Engineer: The target is a putative transcriptional regulator from Bacillota, and the site is a mostly helical surface with a short stretch of loop.

Target sequence: MDTQMKKGILEMCILYRLKDKELYGYELMKSIRQVFPDVYEGSIYTILRRLNATGHTQITPKKSVTGPDRKYYSLTPAGLEYLGQMLAEWKEILDSVSALGIQI

Starting antibody Fv: VH: EVQLVQSGAEVKKPGASVKVSCKASGYTFTNFYIHWVRQAPGQGLEWIGGINPKSGRTVYRRKFQGRVTMTADTSTSTVYMELSSLRSEDTAVYYCARYNYILGLPVWGQGTLVTVSS VL: DVQVTQSPSSLSASVGDRVTITCRSSQSLQNIFGGIHLSWYLHKPGKAPQLLIYEASKRASGVPDRFSGSGSGTDFTLTISSLQPEDFATYYCMQSPRYPYTFGQGTKVEIK

Predicted complex (target, then binder):
Amino acid sequence: MDTQMKKGILEMCILYRLKDKELYGYELMKSIRQVFPDVYEGSIYTILRRLNATGHTQITPKKSVTGPDRKYYSLTPAGLEYLGQMLAEWKEILDSVSALGIQI
Amino acid sequence: EVQLVQSGAEVKKPGASVKVSCKASGYTFTNFYIHWVRQAPGQGLEWIGGINPKSGRTVYRRKFQGRVTMTADTSTSTVYMELSSLRSEDTAVYYCARYNYILGLPVWGQGTLVTVSS
Amino acid sequence: DVQVTQSPSSLSASVGDRVTITCRSSQSLQNIFGGIHLSWYLHKPGKAPQLLIYEASKRASGVPDRFSGSGSGTDFTLTISSLQPEDFATYYCMQSPRYPYTFGQGTKVEIK
């Protein structure tokens, strides 16, 4: 799979996990790696940093009884818009593949 | 601010064509489909079709197939809808709207009244 | 084609009333990931439609919290908890992304 395509899919999956809920960054990273075990933790955090820097996510620190504040991620309005774009592009690909008779 | 600005009202005779423009601003034009929806007097909203500005791919509701043509001009960030062989029942306000897979139709143009009368 | 049907076609209400509008789909609008492809719009004559609710239950940006949506599968509800003067309008549900996109026939909310 092309490296650029794989990055786009991971980014889409991360945004989708945040679509309905705010998530602690460590738990978000773990849930992605359960599906994509070959993806490094650092790569996921790099994507998270980029999404925040581009205004697609926001970070809310929350207090922790046993350690430093936890970073919780959620989508901004721009992030929801960007996710909608990526899902539409992905759907077009799937419809085209199905039109060729490929059943997965 | 995301905006869709449409061309002005049109009066046409039966059998003529009309071409309505929809100029987009405030976002990357090629990233989202533009769809067209109309409302005839006393009627509900009716989806006409849509265009992917990146590829030019179109989808049309069956009843308009053969009479409607949608095009996009990426250099002006403008979508056009042309409806031919006009009939009196095509009298309606025509809206363009930007589609988002999650949100539906969050952004609409102001509407263009097309009146078809003899 | 996916048909969506609204009820009632019209209703009369007073400011402060609770208003409920239903939308029924001929096919499930819930995808395998739990996403729901049903949106609600407000439309006044001379103005563009305005998105109120997306994914059956989520308010669009800037929409007052008196508007709420609920439902899953084929049965959906829009509720206005305390009707305001600016809420007298026609309301539409819409399904997407299955072509053709289809709107309900509309529900006109009028002053009693």
């Amino acid at each position: 799979m092309d490296t650029q395509m794989k990055k786009g899919i991971l980014e889409m999956c991360i945004l989708y996990r945040l679509k309905d809920k705010e998530l602690y960054g460590y738990e978000l990273m773990k849930s992605i790696r359960q599906v994509f075990p070959d993806v490094y933790e650092g790569s996921i955090y790099t994507i998270l940093r980029r999404l925040n820097a581009t205004g697609h996510t926001q970070i809310t620190p929350k207090k922790s009884v046993t350690g430093p504040d936890r970073k919780y991620y959620s989508l901004t309005p721009a992030g929801l818009e960007y996710l909608g774009q990526m899902l539409a592009e992905w759907k077009e690909i799937l419809d085209s593949v199905s039109a060729l008779g490929i059943q997965i | 601010e995301v905006q869709l600005v449409q061309s002005g009202a049109e009066v046409k005779k039966p059998g003529a064509s009309v071409k309505v423009s929809c100029k987009a601003s405030g976002y990357t034009f090629t990233n989202f489909y533009i769809h067209w929806v109309r409302q005839a007097p006393g009627q509900g909203l009716e989806w006409i079709g849509g265009i992917n500005p990146k590829s030019g791919r179109t989808v049309y509701r069956r009843k308009f197939q053969g009479r409607v043509t949608m095009t996009a001009d990426t250099s002006t960030s403008t979508v056009y809808m042309e409806l031919s062989s006009l009939r009196s029942e095509d009298t309606a306000v025509y809206y363009c709207a930007r589609y988002n897979y999650i949100l539906g139709l969050p952004v609409w143009g102001q509407g263009t009244l097309v009146t078809v009368s003899s | 084609d996916v048909q969506v049907t609204q009820s009632p076609s019209s209703l009369s209400a007073s400011v402060g009333d609770r208003v409920t509008i239903t939308c029924r789909s001929s096919q499930s609008l819930q995808n395998i990931f739990g996403g729901i492809h049903l949106s609600w719009y407000l439309h006044k004559p001379g103005k563009a439609p305005q998105l109120l609710i997306y994914e059956a239950s989520k308010r669009a940006s800037g929409v007052p919290d008196r508007f709420s949506g609920s439902g899953s599968g084929t049965d959906f509800t829009l509720t206005i908890s305390s009707l305001q003067p600016e809420d007298f309008a026609t309301y539409y549900c819409m399904q997407s992304p299955r072509y053709p996109y289809t709107f309900g026939q509309g529900t006109k909310v009028e002053i009693k």

How do they meet?

Analyst: CDR-H3 lies against the target from Leu80 to Lys91, while charged binder residues pair with Lys19, Asp20, Glu81, Glu89 and Glu92. H: and L: mark the heavy and light chains, target residues have no prefix, and numbering is sequential along each chain. Every structure and outcome here is a computed prediction, not a laboratory measurement.

Engineer: The first mutant combines H:Arg57Lys and H:Leu103Phe. The CDR-H2 arginine forms a salt bridge with Glu92, and the CDR-H3 leucine touches Leu80. What happens?

Analyst: The predicted effect is strongly positive, making this the running best. H:Lys57 rests against Glu92 and hydrogen bonds to Ser96, while H:Phe103 covers Leu80 and Glu81. Either mutation could be responsible.

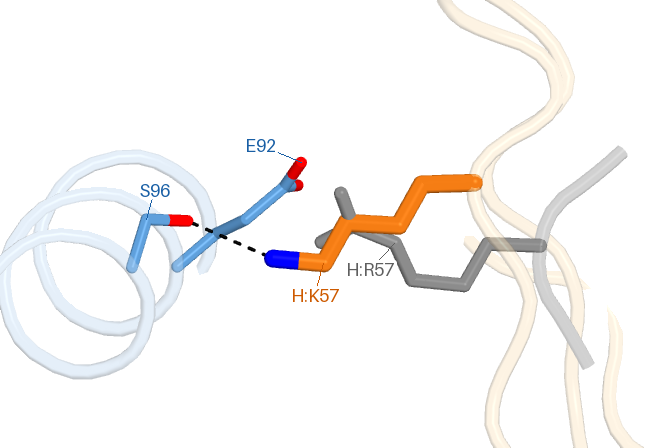
H:Arg57Lys near Glu92 and Ser96, with the old side chain gray, the new one orange and target residues blue. These views use one predicted model apiece and draw its polar contacts as dashes; the description keeps to bonds found in a majority of the models.

Engineer: What about H:Lys57Ser, shortening that side chain beside Glu92 and Ser96?

Analyst: The calculation disfavors it, so lysine stays. Serine only grazes Glu92 and loses the Ser96 bond, probably for lack of reach.

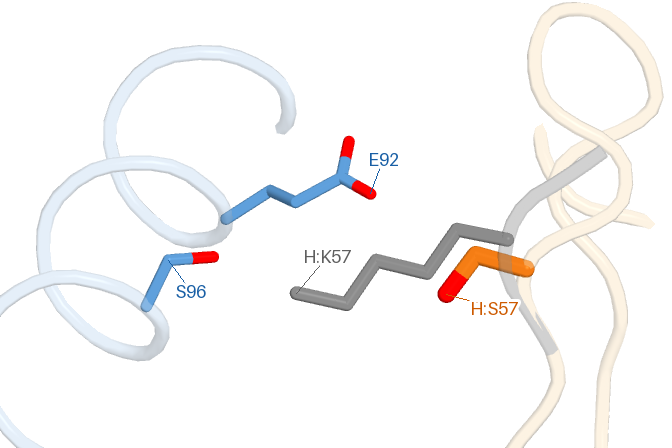
H:Lys57Ser beside Glu92 and Ser96.

Engineer: L:His37Ser changes a CDR-L1 residue with no stable target contact. Does it matter?

Analyst: The predicted effect is positive, and it is kept. Serine makes no stable contact either, but L:Ile32 and L:Phe33 now meet Lys91. Meanwhile L:Phe33 stops packing against Tyr16, and H:Lys57 loses its hold on Glu92 and Ser96. A small neutral residue may let the loop settle differently.

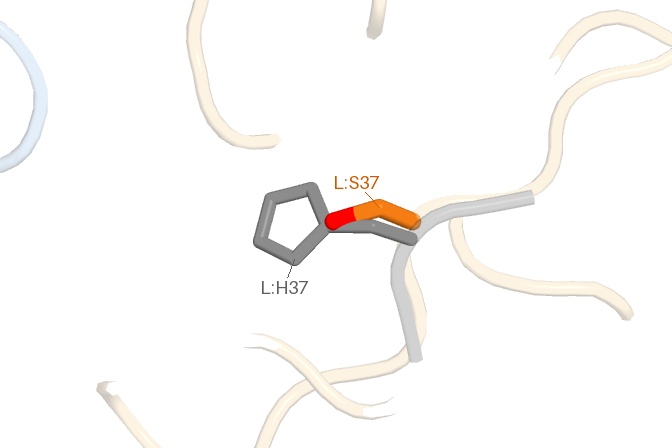
L:His37Ser, with no target residue close enough to draw.

Engineer: Next come H:Ser55His, H:Arg98Tyr and L:Glu55His. The serine brushes Glu92, the arginine pairs with Glu81, and the CDR-L2 glutamate pairs with Lys19 near Asp20.

Analyst: This mutant is strongly disfavored, and the calculation cannot place it reliably. Removing both salt bridges is a plausible cause, though no mutation is isolated.

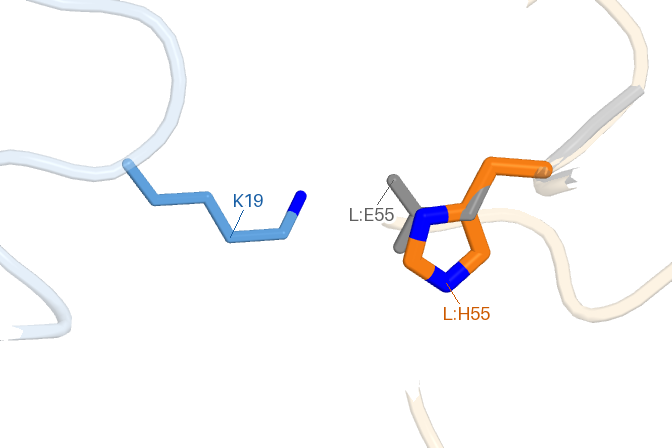
L:Glu55His near Lys19, overlaid on the earlier design's pose.

Engineer: And H:Phe103Leu, L:Ile32Leu and L:Ser37Asp? The phenylalanine covers Leu80 and Glu81, the isoleucine touches Lys91, and the serine has no lasting contact.

Analyst: The predicted effect is large and negative. Both leucines keep those partners and aspartate gains none, so the contacts don't explain it. The new charge might unsettle CDR-L1.

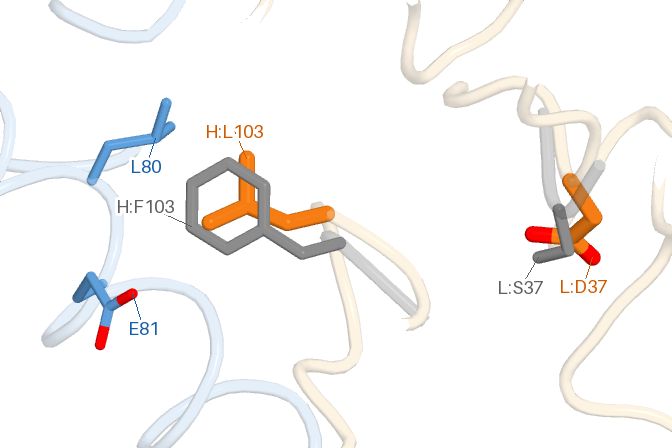
H:Phe103Leu and L:Ser37Asp, with Leu80 and Glu81.

Engineer: What does L:Tyr99Lys do? That CDR-L3 tyrosine has no consistent partner on the target.

Analyst: The prediction is essentially unchanged, and the running best stands. Lysine just reaches Asp95, H:Tyr33 meets Ala88, and H:Lys57 regains Glu92 and Ser96, without a net benefit.

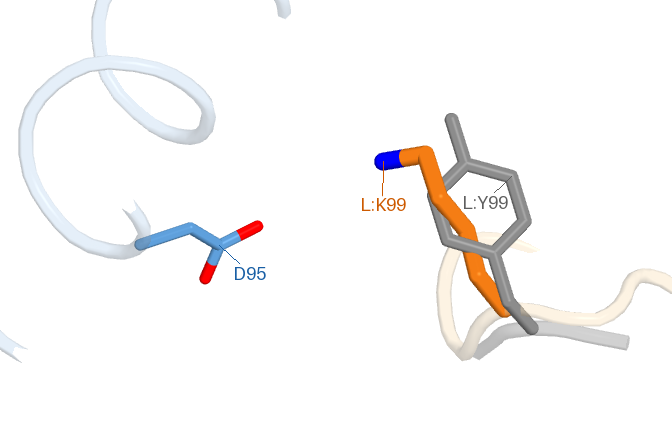
L:Tyr99Lys near Asp95.

Engineer: Take H:Phe32Asn with H:Ile102Met. The CDR-H1 phenylalanine lies on Glu81 and Gln85, and the CDR-H3 isoleucine sits among Lys19, Leu80, Leu83, Gly84 and Leu87.

Analyst: The pair is disfavored. Asparagine only skims the ring's partners, and methionine loses Leu83 and Leu87. Poorer packing at either position could account for it.

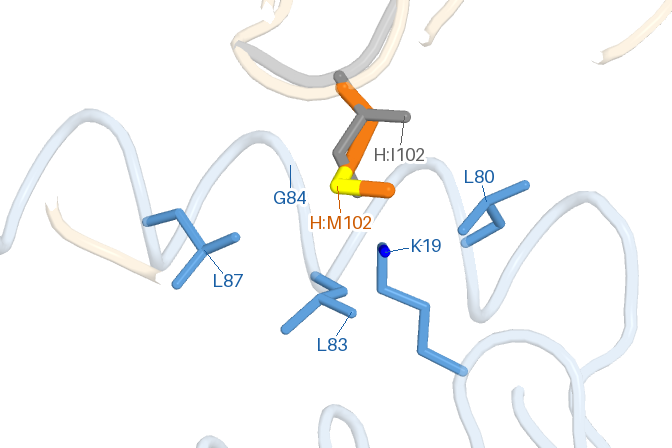
H:Ile102Met among Lys19, Leu80, Leu83, Gly84 and Leu87.

Engineer: How about H:Tyr33Ser, L:Gln30Leu and L:Tyr99Lys? Only H:Tyr33, in CDR-H1, steadily engages the target, touching and hydrogen bonding to Glu92.

Analyst: The calculation favors this mutant, and all three mutations join the running best. H:Ser33 and L:Leu30 make no stable contact, and L:Lys99 only brushes Asp95, so the contacts leave the gain unexplained. Since the lysine alone is neutral, the other mutations or the combination probably matter.

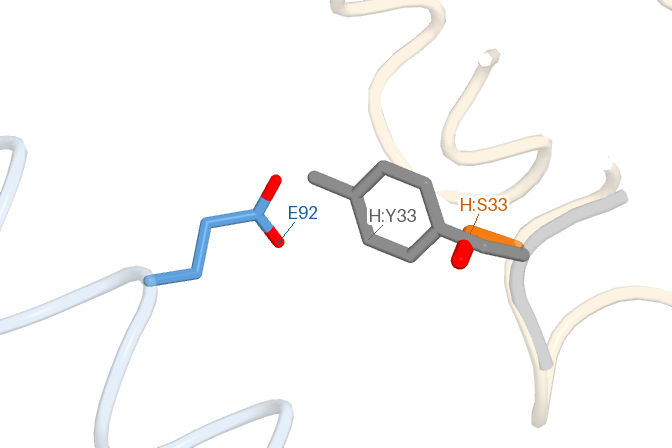
H:Tyr33Ser beside Glu92.

Engineer: Now H:Asn100His and L:Glu55Asp. The CDR-H3 asparagine hydrogen bonds to the Glu81 backbone and lies against Gly84, while the glutamate pairs with Lys19.

Analyst: The predicted effect is strongly negative. Aspartate keeps the salt bridge, but histidine bonds to the Leu80 backbone instead. H:Tyr101 loses Gly84, and H:Ile102 loses Leu80 and Gly84, although the light chain gains contacts with Tyr16 and Lys91. Histidine may fit poorly against the helix and shift CDR-H3.

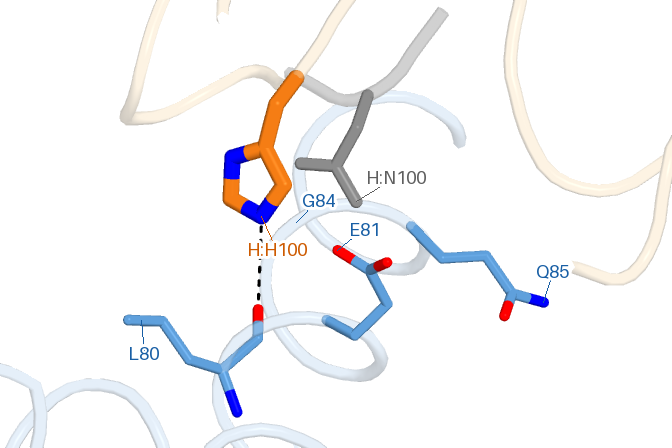
H:Asn100His with Leu80, Glu81, Gly84 and Gln85.

Engineer: What about H:Phe103Leu alone, replacing the ring over Leu80 and Glu81?

Analyst: It is about neutral, and phenylalanine stays. Leucine only grazes Leu80, so the ring seems dispensable here. That points toward H:Arg57Lys for the first gain, and toward the light-chain mutations for the earlier loss involving H:Phe103Leu, though the backgrounds differ.

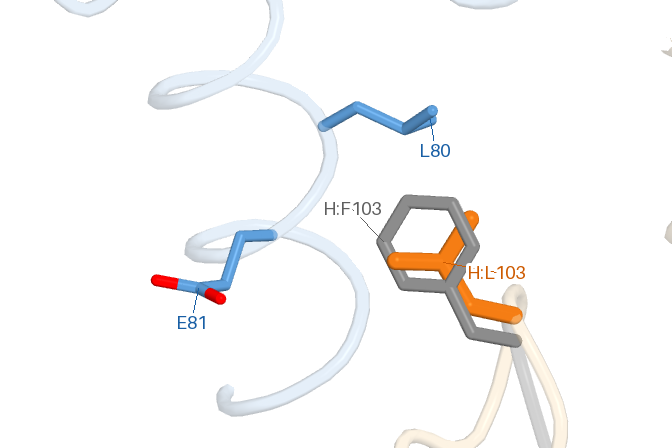
H:Phe103Leu beside Leu80 and Glu81.

Engineer: And H:Ile102Arg, where isoleucine touches Lys19, Gly84 and the leucines at 80, 83 and 87?

Analyst: It is heavily disfavored, with no dependable binding arrangement predicted. A long, positive side chain probably suits neither the hydrophobic patch nor neighboring Lys19.

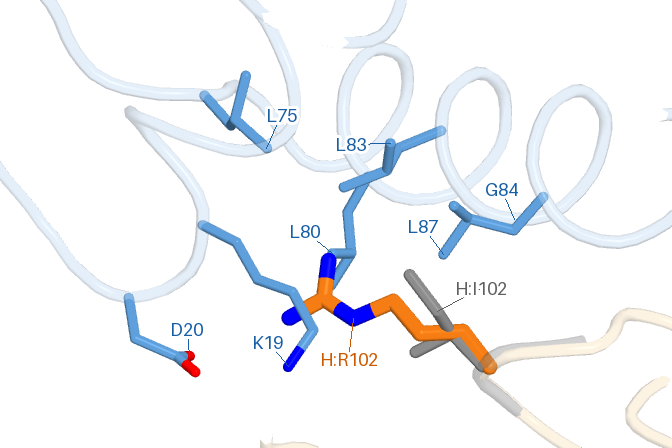
H:Ile102Arg overlaid on the earlier pose, near Lys19, Asp20, Leu80, Leu83 and Leu87.

Engineer: L:Phe33Asp replaces a CDR-L1 ring that now lies against Leu87, Trp90 and Lys91, with its backbone hydrogen bonded to Tyr16. What follows?

Analyst: The calculation shows little difference, so it isn't adopted. Aspartate touches and hydrogen bonds to Tyr16. L:Ile32 leaves Lys91 as L:Pro97 meets it, L:Lys99 forms a salt bridge with Asp95, and H:Lys57 bonds to Ser96. These gains may offset the lost ring packing.

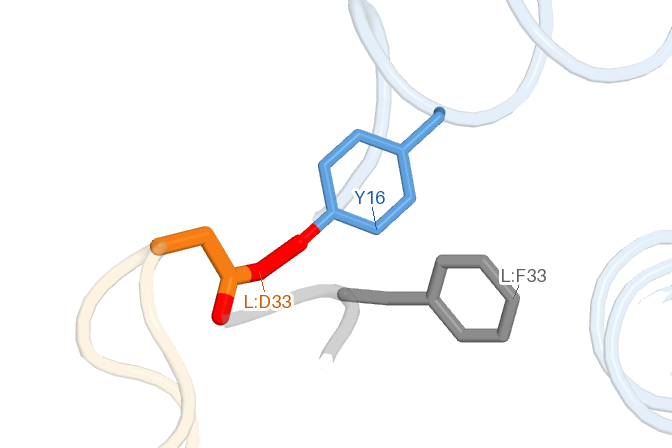
L:Phe33Asp near Tyr16, with the old binder overlaid on the new pose.

Engineer: Consider H:Asn100Lys with H:Tyr101Val. The asparagine meets Glu81 and Gly84, and the tyrosine spans Gly84, Leu87, Ala88 and Lys91.

Analyst: A large negative effect is predicted, and the placement becomes uncertain. Glycine and alanine leave a shallow surface that a ring can probably cover better than valine, and lysine may not reproduce the backbone bond. Their shares can't be separated.

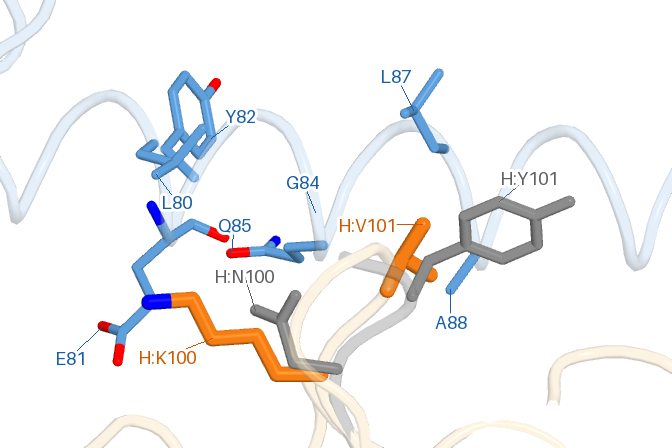
H:Tyr101Val and H:Asn100Lys overlaid on the earlier pose, near Glu81, Gly84, Leu87 and Ala88.

Engineer: What if H:Asn100Asp comes with L:Phe33Leu? That changes the amide bonded to Glu81 and the ring on Leu87, Trp90 and Lys91.

Analyst: The calculation strongly disfavors it. Aspartate keeps Gly84 but loses the backbone bond, and leucine contacts only Tyr16. The surrounding shifts seen with L:Phe33Asp recur, while H:Phe103 loses Glu81 and L:Tyr54 loses Leu80. Since removing the ring is tolerated in L:Phe33Asp, H:Asp100 is the likelier cause: its side chain cannot donate a hydrogen bond and brings negative charge near Glu81.

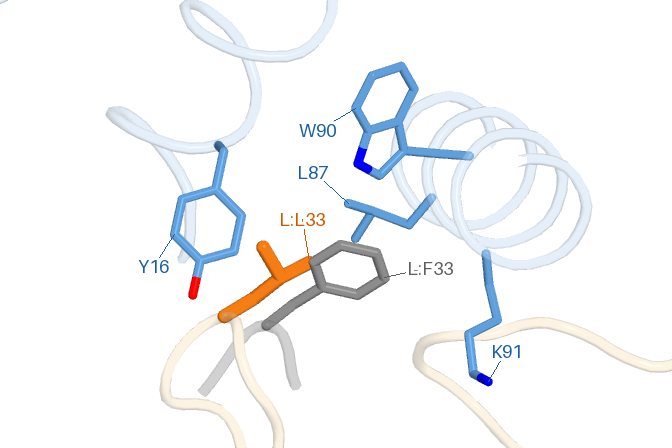
L:Phe33Leu with Tyr16, Leu87, Trp90 and Lys91.

Engineer: How do H:Phe32Thr, H:Asn100Lys and H:Ile102Ser fare? The old residues respectively cover Glu81 and Gln85, bond to the Glu81 backbone, and fill the leucine patch.

Analyst: Their predicted effect is sharply negative, with no trustworthy complex to inspect. Small polar residues presumably give up hydrophobic packing, while lysine may disrupt the backbone bond.

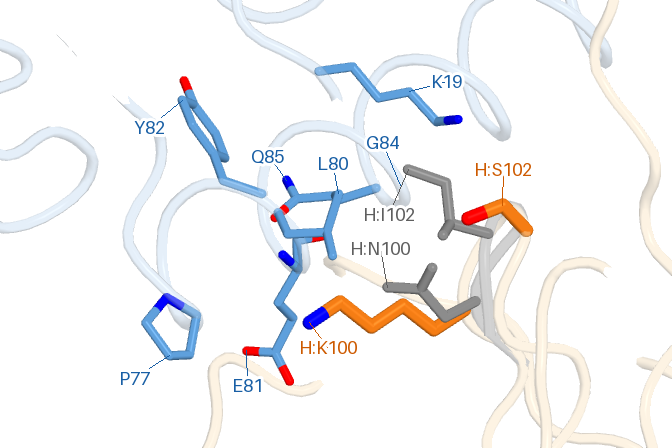
H:Ile102Ser and H:Asn100Lys overlaid on the earlier pose, near Lys19, Leu80, Glu81 and Gly84.

Engineer: Another mutant has H:Lys57His, H:Ile102Arg and L:Tyr54Ile. The lysine lightly touches Glu92 and Ser96, the isoleucine occupies the leucine patch, and the framework tyrosine rests on Leu80.

Analyst: It is strongly disfavored, and no reliable placement emerges. H:Ile102Arg does that by itself, so this says little about the other mutations.

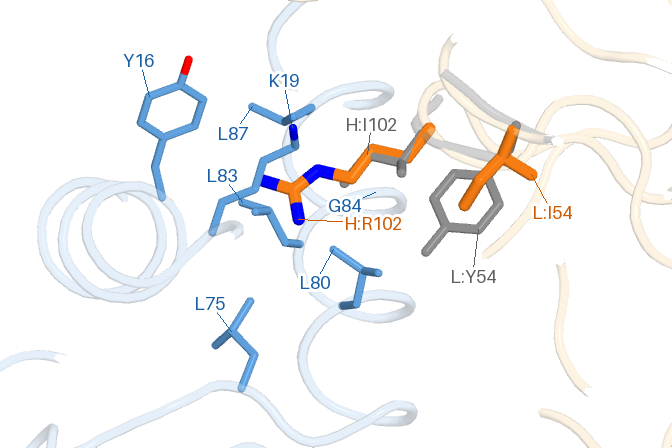
H:Ile102Arg and L:Tyr54Ile overlaid on the earlier pose, near Tyr16, Lys19, Leu80, Leu83 and Leu87.

Engineer: What about H:Asn31Gln, L:Ile32Gln and L:Glu55Arg? The CDR-H1 asparagine touches Gln85, the isoleucine touches Lys91, and the glutamate pairs with Lys19 beside Asp20.

Analyst: The predicted effect is negative. H:Gln31 keeps Gln85, but L:Gln32 loses Lys91, L:Phe33 leaves Leu87 and Lys91, and H:Ile102 leaves Lys19. L:Arg55 pairs with Asp20 but sits against Lys19, trading one repulsion for another. New contacts elsewhere with Lys91, Asp95 and Ser96 apparently don't compensate.

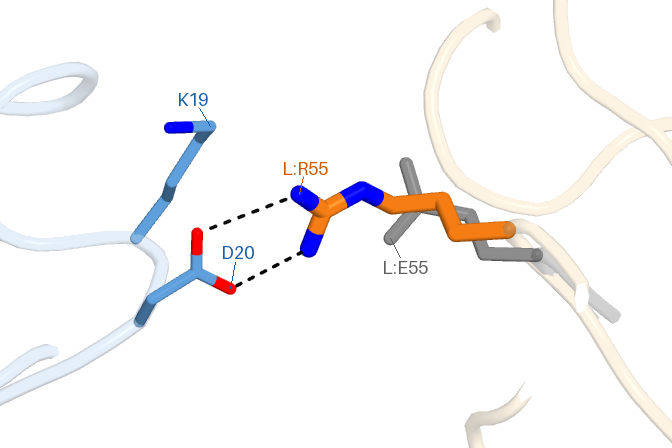
L:Glu55Arg beside Lys19 and Asp20.

Engineer: Which design comes out best overall?

Analyst: The one carrying H:Tyr33Ser, H:Arg57Lys, H:Leu103Phe, L:Gln30Leu, L:His37Ser and L:Tyr99Lys. It is strongly favored over the start, and its interface is predicted with confidence.

Its sequence: VH: EVQLVQSGAEVKKPGASVKVSCKASGYTFTNFSIHWVRQAPGQGLEWIGGINPKSGKTVYRRKFQGRVTMTADTSTSTVYMELSSLRSEDTAVYYCARYNYIFGLPVWGQGTLVTVSS VL: DVQVTQSPSSLSASVGDRVTITCRSSQSLLNIFGGISLSWYLHKPGKAPQLLIYEASKRASGVPDRFSGSGSGTDFTLTISSLQPEDFATYYCMQSPRKPYTFGQGTKVEIK

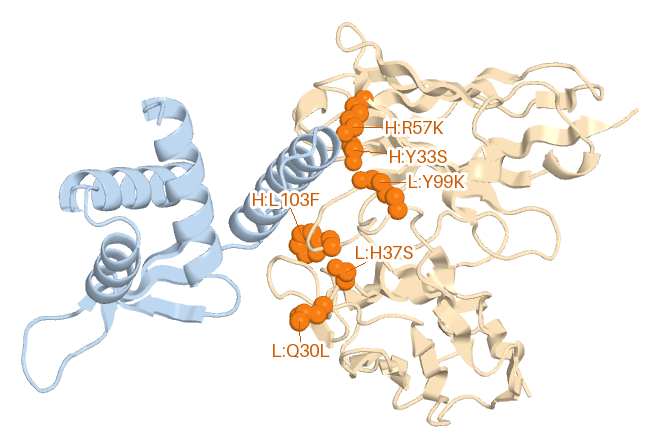
The whole final complex, with the target pale blue, the binder pale orange and side chains that differ from the start as orange spheres.

Engineer: So what does this target want from a binder?

Analyst: The predictions favor a CDR-H3 fitted closely around Gly84: a neutral amide at H:Asn100 for the Glu81 backbone, an aromatic ring at H:Tyr101, and a branched hydrophobic side chain at H:Ile102 for the leucine patch. Of those, only H:Ile102 is changed alone, so the other preferences are less certain.

Around that core, the favored design keeps H:Phe32 on Glu81 and Gln85, H:Asn52 bonded to Glu92, and salt bridges from H:Arg98 to Glu81, H:Lys54 to Glu89, L:Glu55 to Lys19 and L:Lys58 to Asp20. H:Lys57 is preferred to serine, and L:Ser37 to histidine. H:Phe103 tolerates leucine, and L:Phe33 tolerates aspartate.

The predictions argue against putting charge into the leucine patch, and against combinations that replace H:Asn100 or strip the salt bridges to Glu81 and Lys19. In these mutants, extra contacts at the edge do not make up for a disturbed core.